# Designing a minibinder for a PadR family regulator

The target is a PadR family transcriptional regulator from Tsukamurella.

Target sequence: MARERALTPLAIAALALLTERDMHPYEMFTTMTERREDLVVKLRAGSLYHAVNRLAEDGSVVEAGTDRDGNRPERTRYAITEAGRERLQDTVAGLIAEPGEEYPSFPLAVSEAHNLDRDRVRELFTARLARLDADVAAIRAGHARALEHAAEVHLLDLDYLIAMRTAEADWLRRTVERLDDETLEWKATCHDE

Starting binder: SDDDDDDERELARLKRRLAEVWREADNEGENEELDEEIDELHYRIVELDPDGIEEFLSELRAA

A model of the two together, with the target as the first chain:
Amino acid sequence: MARERALTPLAIAALALLTERDMHPYEMFTTMTERREDLVVKLRAGSLYHAVNRLAEDGSVVEAGTDRDGNRPERTRYAITEAGRERLQDTVAGLIAEPGEEYPSFPLAVSEAHNLDRDRVRELFTARLARLDADVAAIRAGHARALEHAAEVHLLDLDYLIAMRTAEADWLRRTVERLDDETLEWKATCHDE
Amino acid sequence: SDDDDDDERELARLKRRLAEVWREADNEGENEELDEEIDELHYRIVELDPDGIEEFLSELRAA
Repeated sequence: MARERALTPLAIAALALLTERDMHPYEMFTTMTERREDLVVKLRAGSLYHAVNRLAEDGSVVEAGTDRDGNRPERTRYAITEAGRERLQDTVAGLIAEPGEEYPSFPLAVSEAHNLDRDRVRELFTARLARLDADVAAIRAGHARALEHAAEVHLLDLDYLIAMRTAEADWLRRTVERLDDETLEWKATCHDE
Repeated sequence: SDDDDDDERELARLKRRLAEVWREADNEGENEELDEEIDELHYRIVELDPDGIEEFLSELRAA
């Protein structure tokens, strides 16, 4: 029995594109970039080529032919198989159903922020908030443009990212206010030895 | 001609290294360090032989 490895995030993204049409890996990378899939997976061209070749080795995709594009050498086009479609569906369902253990660094930093002076934390949180507000604005603009050409159901990732990053920004805003008005007790001073 | 020989030697070295890292990555799941090295080698090879990378990757897959 052939051994099946877990799909990497990049392999999932590649399979998902191939449900739409047959593609060369170069087309997959370009499409992922245009759709800002870098927001949900780490895009690296070499890694994408590797991921597609692993998918071919395990039967999730097959070569659908090669094309010669002008002065370029032959390019291998890939097609998803029935097995690949099932694997994609099972993997996506599993990721939704089973929360993974994720340990993002910001919650840890928040839990230890009391090791810094109040003014320093206020400064750092304010700077983070400004970056986050800028990021949200950029994602909102891209989401609005994408809605001109795609159904809302295909843009749920951007909608989710906006919602989650907005919630963090709101928390930062409230916390900075409490640092500014000193309603949040802070014991960063060493007066009590 | 000497410059062409140097490029051919460097290209061969890069391809050998990519083949090694490629096989190592096949045996492991997600690995950030291997993914970064694959990506770096990919672009360095493209710099020296922009038209040959896909044929080389196809040869790696067939082996």

Every structure and outcome here reflects a computed prediction of the interface, not a laboratory measurement.

## The first loop and second helix

Q: Binder E30, in the loop after the first helix, rests against target P9. What does E30→T do?

A: The design ranks far better and becomes the incumbent. T30 only grazes target T8, while binder N27 gains a backbone hydrogen bond to target R5 and binder D35 meets target R44. Some other contacts lapse, but a short, branched residue may settle the loop and help position its neighbors.

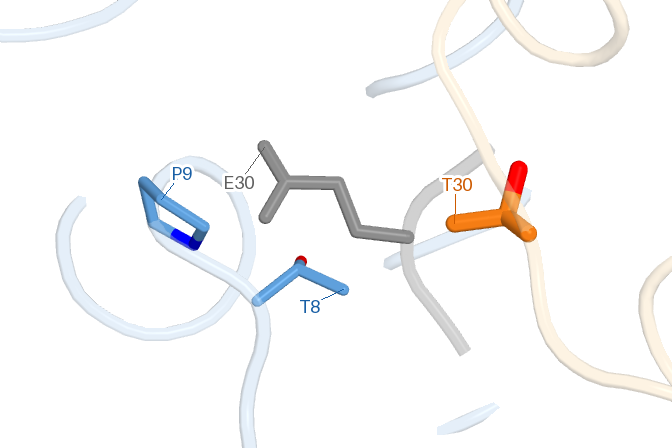
E30→T near target T8 and P9, with the old side chain gray, the new one orange and target residues blue. Only one of the repeated predictions is pictured each time, with dashes for its possible hydrogen bonds; a bond that most other predictions lack is treated as absent in the text.

Q: Binder E36, in the second helix, lightly touches target R44. How does E36→D fare?

A: It ranks worse, so E36 stays. Binder D36 and D35 both form salt bridges with R44, but binder D26 loses its backbone hydrogen bond to target R5. That loss may outweigh the added charge pairing.

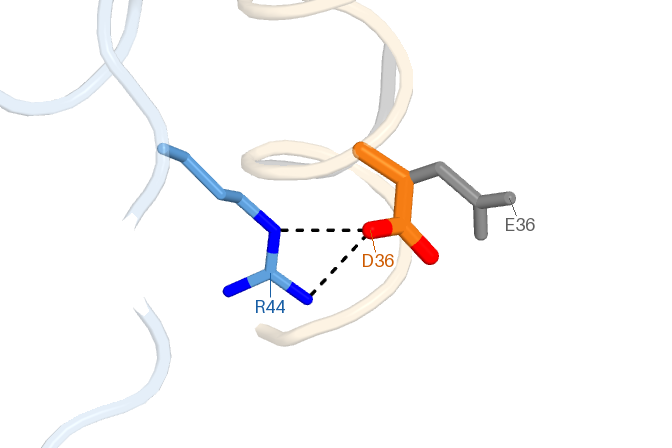
E36→D beside target R44.

Q: Binder I38, on the same helix, lies against target G46. What follows from I38→L?

A: The ranking holds level, and the incumbent stands. L38 contacts target H50 instead, and binder D35 gains a hydrogen bond to target S47. Either hydrophobic shape seems to fit.

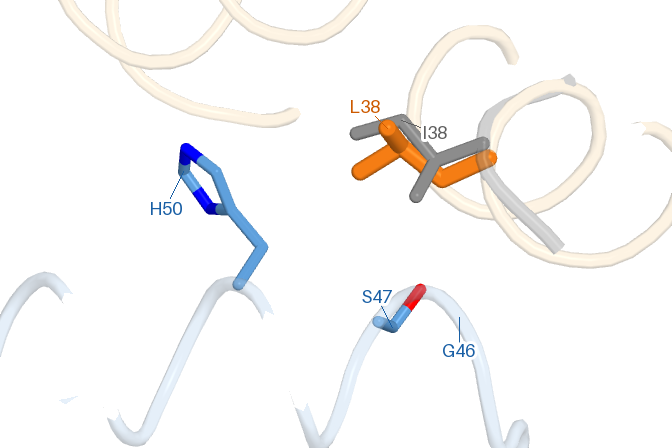
I38→L with target G46, S47 and H50.

Q: One turn along, binder H42 sits on target G46 and Y49. What about H42→Y?

A: This ranks better and is carried forward. Y42 keeps both contacts and adds target A45. The larger ring probably covers more of the surface left open by the small alanine and glycine.

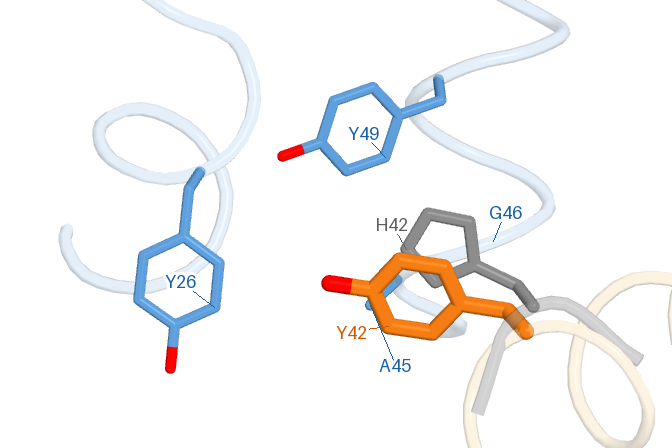
H42→Y with target Y26, A45, G46 and Y49.

## Across the binding face

Q: Binder D39, in the second helix, lies against target R44 and hydrogen-bonds to the backbone of target A45 and G46. Binder D51, in the third, skims target P73. How does D39→T + D51→E turn out?

A: The pair ranks far worse and is dropped, with no reliable placement of the binder. Aspartate suits exposed backbone NH groups at the start of a helix, and threonine may be unable to replace it, but this round cannot separate the substitutions.

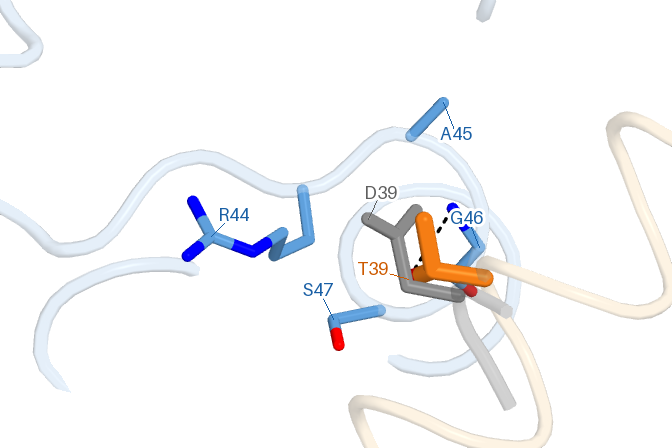
D39→T with target R44, A45, G46 and S47.

Q: Back in the loop, binder T30 grazes target T8. What happens with T30→L?

A: The result ranks far worse, and threonine remains. L30 finds no lasting partner, and binder D35 slips off target S47. Since both glutamate and leucine trail threonine, the loop may need its compact shape or its hydroxyl.

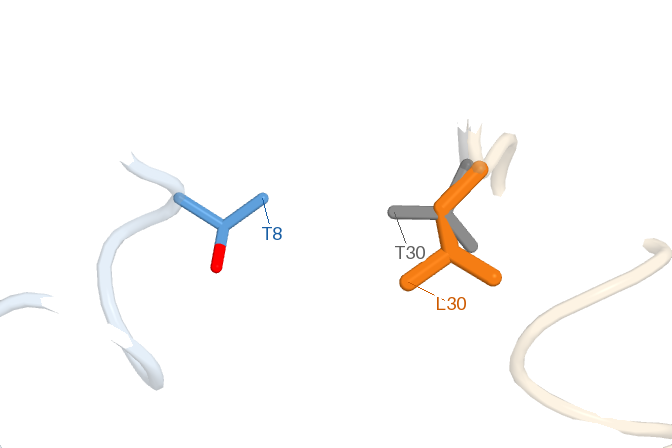
T30→L near target T8.

Q: Binder L57, in the third helix, leans on target Y49. Where does L57→E land?

A: It ranks far worse and is discarded; the prediction settles on no dependable arrangement. Putting a charge against the aromatic ring likely costs both hydrophobic contact and hydration.

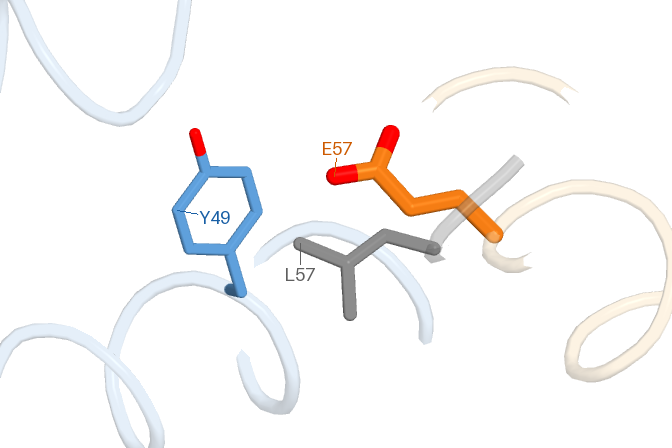
L57→E beside target Y49.

Q: Binder A25, in the first helix, nestles against target H50. What comes of A25→P?

A: This round ranks far worse, so alanine stays. P25 merely brushes target R54, and binder D26 loses its hydrogen bonds to target R5 and H50. Proline lacks a backbone NH and probably distorts the helix.

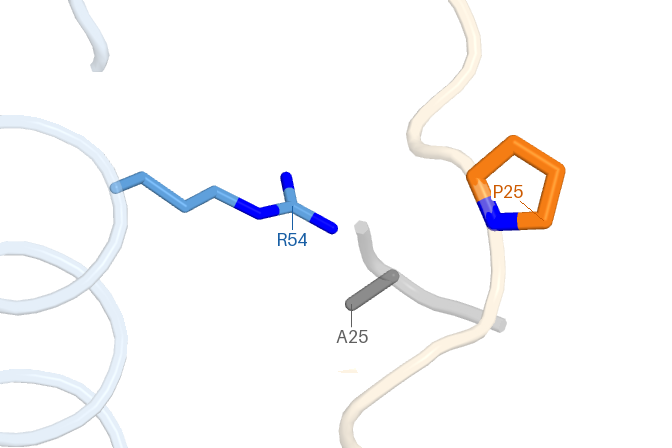
A25→P near target R54, with the old binder laid onto the new pose.

Q: Binder D51 has only a glancing contact with target P73. What does D51→E do alone?

A: It ranks about the same and is not adopted. E51 holds no consistent contact. This tolerance points to D39→T as the likely source of trouble in the earlier pair.

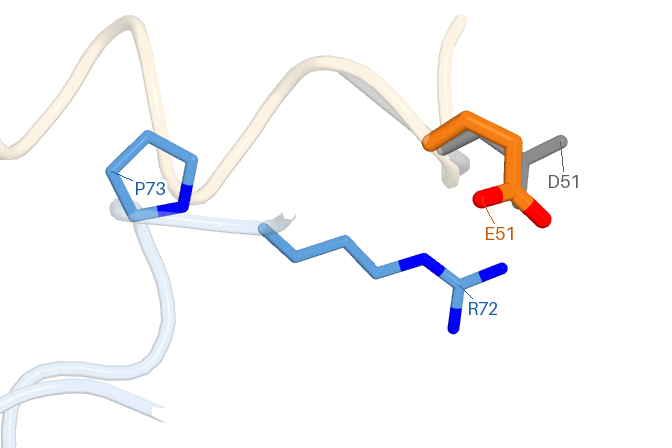
D51→E near target R72 and P73.

## Around the first loop

Q: Binder G29, in the loop, just reaches target R5. How does G29→D compare?

A: It ranks worse, leaving glycine in place. D29 touches target R5 and A6 only faintly and makes no salt bridge. The contacts do not explain the decline; the turn may need glycine's flexibility.

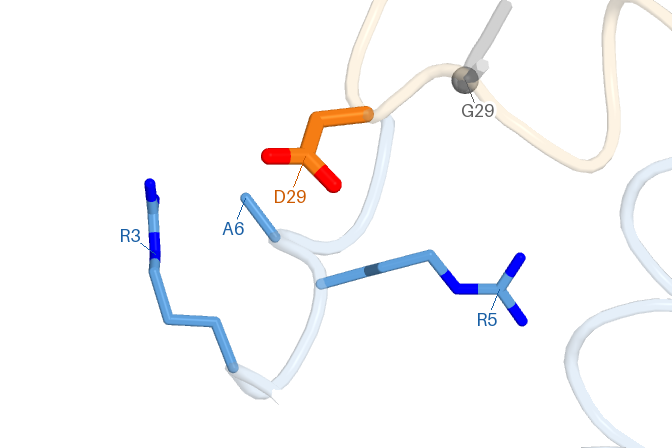
G29→D with target R3, R5 and A6.

Q: Binder E32, early in the second helix, forms salt bridges with target K42 and R44. What is the effect of E32→D?

A: The ranking is essentially unchanged, and E32 stays. D32 makes both bridges, suggesting that these flexible basic side chains accommodate either length of acid.

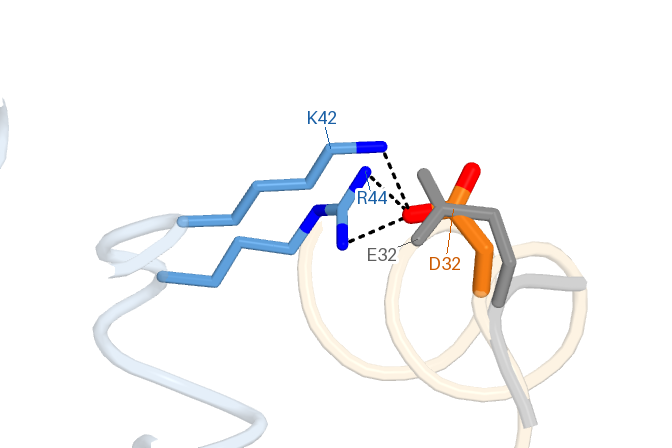
E32→D with target K42 and R44.

Q: Binder A25 contacts target H50, and binder E32 pairs with target K42 and R44. What about A25→S + E32→L?

A: Together they rank far worse and are set aside, with the binder's position left uncertain. Leucine cannot form salt bridges, and serine is more polar and less helix-friendly than alanine. Either or both could be responsible.

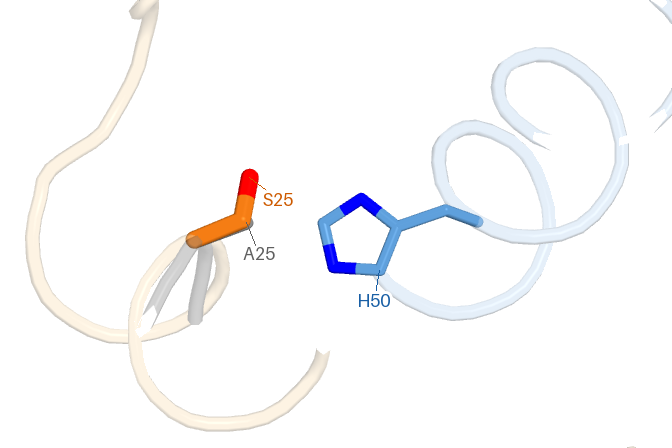
A25→S beside target H50.

## The third helix and the flanking positions

Q: Binder L57 still rests on target Y49. How does L57→M do?

A: It ranks level with the incumbent, which keeps leucine. M57 preserves the Y49 contact. Set beside the glutamate result, this suggests that hydrophobic character matters more here than exact shape.

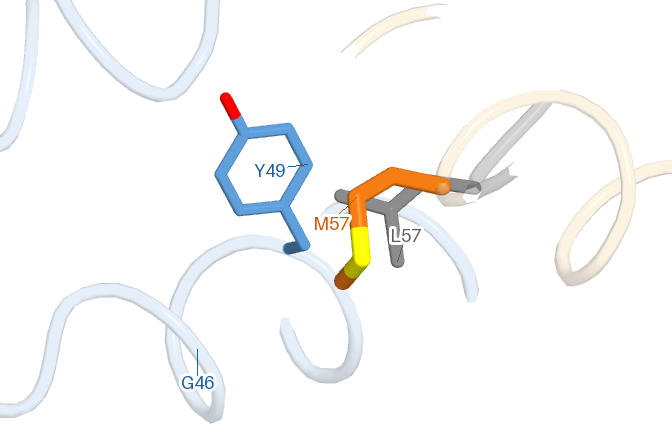
L57→M with target G46 and Y49.

Q: Binder L60, further along the third helix, has no regular partner on the target. What does L60→Y bring?

A: The design ranks better and takes over as incumbent. Y60 lightly touches target N53 and E57. Binder D26 now meets target R54, binder I53 meets target Y49, and binder E54 moves from target Y49 to R75, while binder D35 leaves target S47. The benefit may come from a small reseating of the binder.

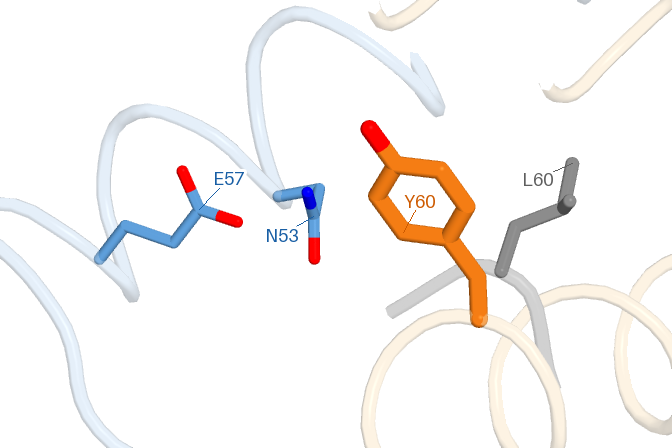
L60→Y near target N53 and E57.

Q: Binder I38 lies against target G46, and binder E55, in the third helix, against target P73. What results from I38→M + E55→Q?

A: The combination ranks better, and both are kept. M38 sits against target H50, while Q55 only skims P73. Methionine's flexible reach or the removal of a charge could help, but neither is isolated. Leucine at 38 also reached H50 without improving the ranking.

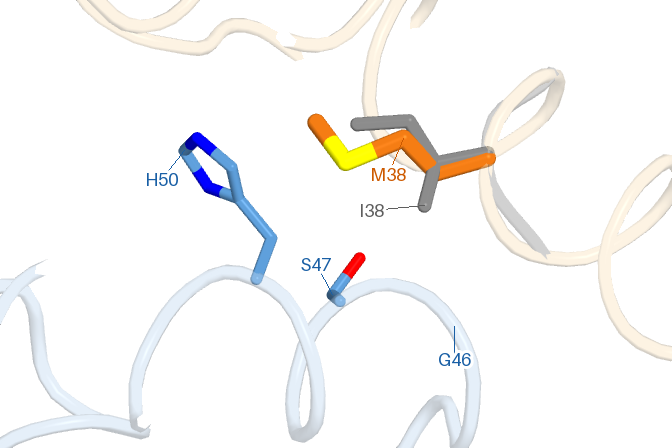
I38→M with target G46, S47 and H50.

Q: Binder E28, at the end of the first helix, brushes target R5. How does E28→N fare?

A: It ranks about the same, so the incumbent remains. N28 keeps the faint contact, and binder E54 gains a hydrogen bond to target T76. The charge at 28 appears to contribute little.

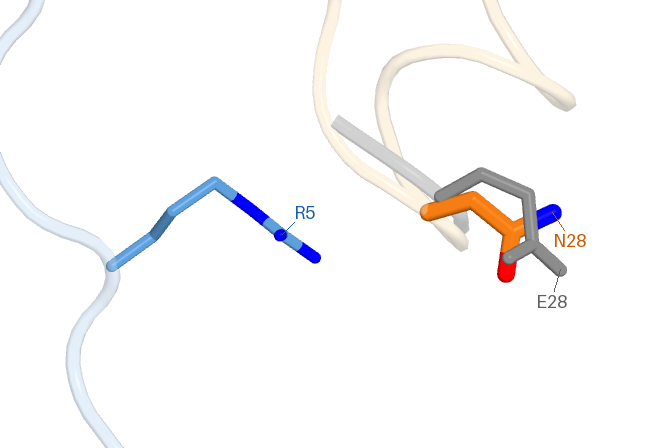
E28→N near target R5.

## The interface as a whole

The best design carries E30→T + I38→M + H42→Y + E55→Q + L60→Y. It ranks far better than the start, and its interface is predicted with confidence.

Final binder: SDDDDDDERELARLKRRLAEVWREADNEGTNEELDEEMDELYYRIVELDPDGIEQFLSEYRAA

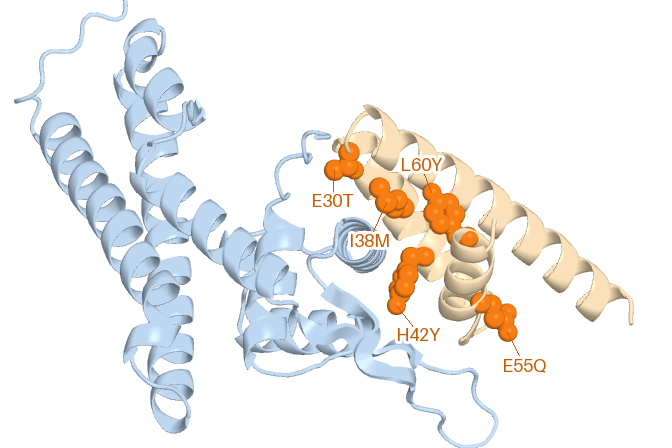
The final complex, with the target pale blue, the binder pale orange and the side chains that differ from the start as orange spheres.

The predictions favor aromatic and hydrophobic cover along the target helix spanning A45 to N53. Binder Y42 covers target A45, G46 and Y49, supported by binder W22, M38 and I53. Binder position 57 takes leucine or methionine, and tyrosine outranks leucine at 60.

Around target K42 and R44, they favor acids: either length at binder 32, glutamate at 36, and probably aspartate at 39, which bonds to the target backbone. Binder D26 links to target H50 and R54, and binder R61 to target N53, E63 and Y78, though neither position was varied.

For the binder's loop, the predictions favor glycine at 29 and threonine at 30. They disfavor proline at 25, glutamate or leucine at 30, and an acid at 57, and they caution against giving up the acids at 32 and 39, although each was removed only alongside another substitution.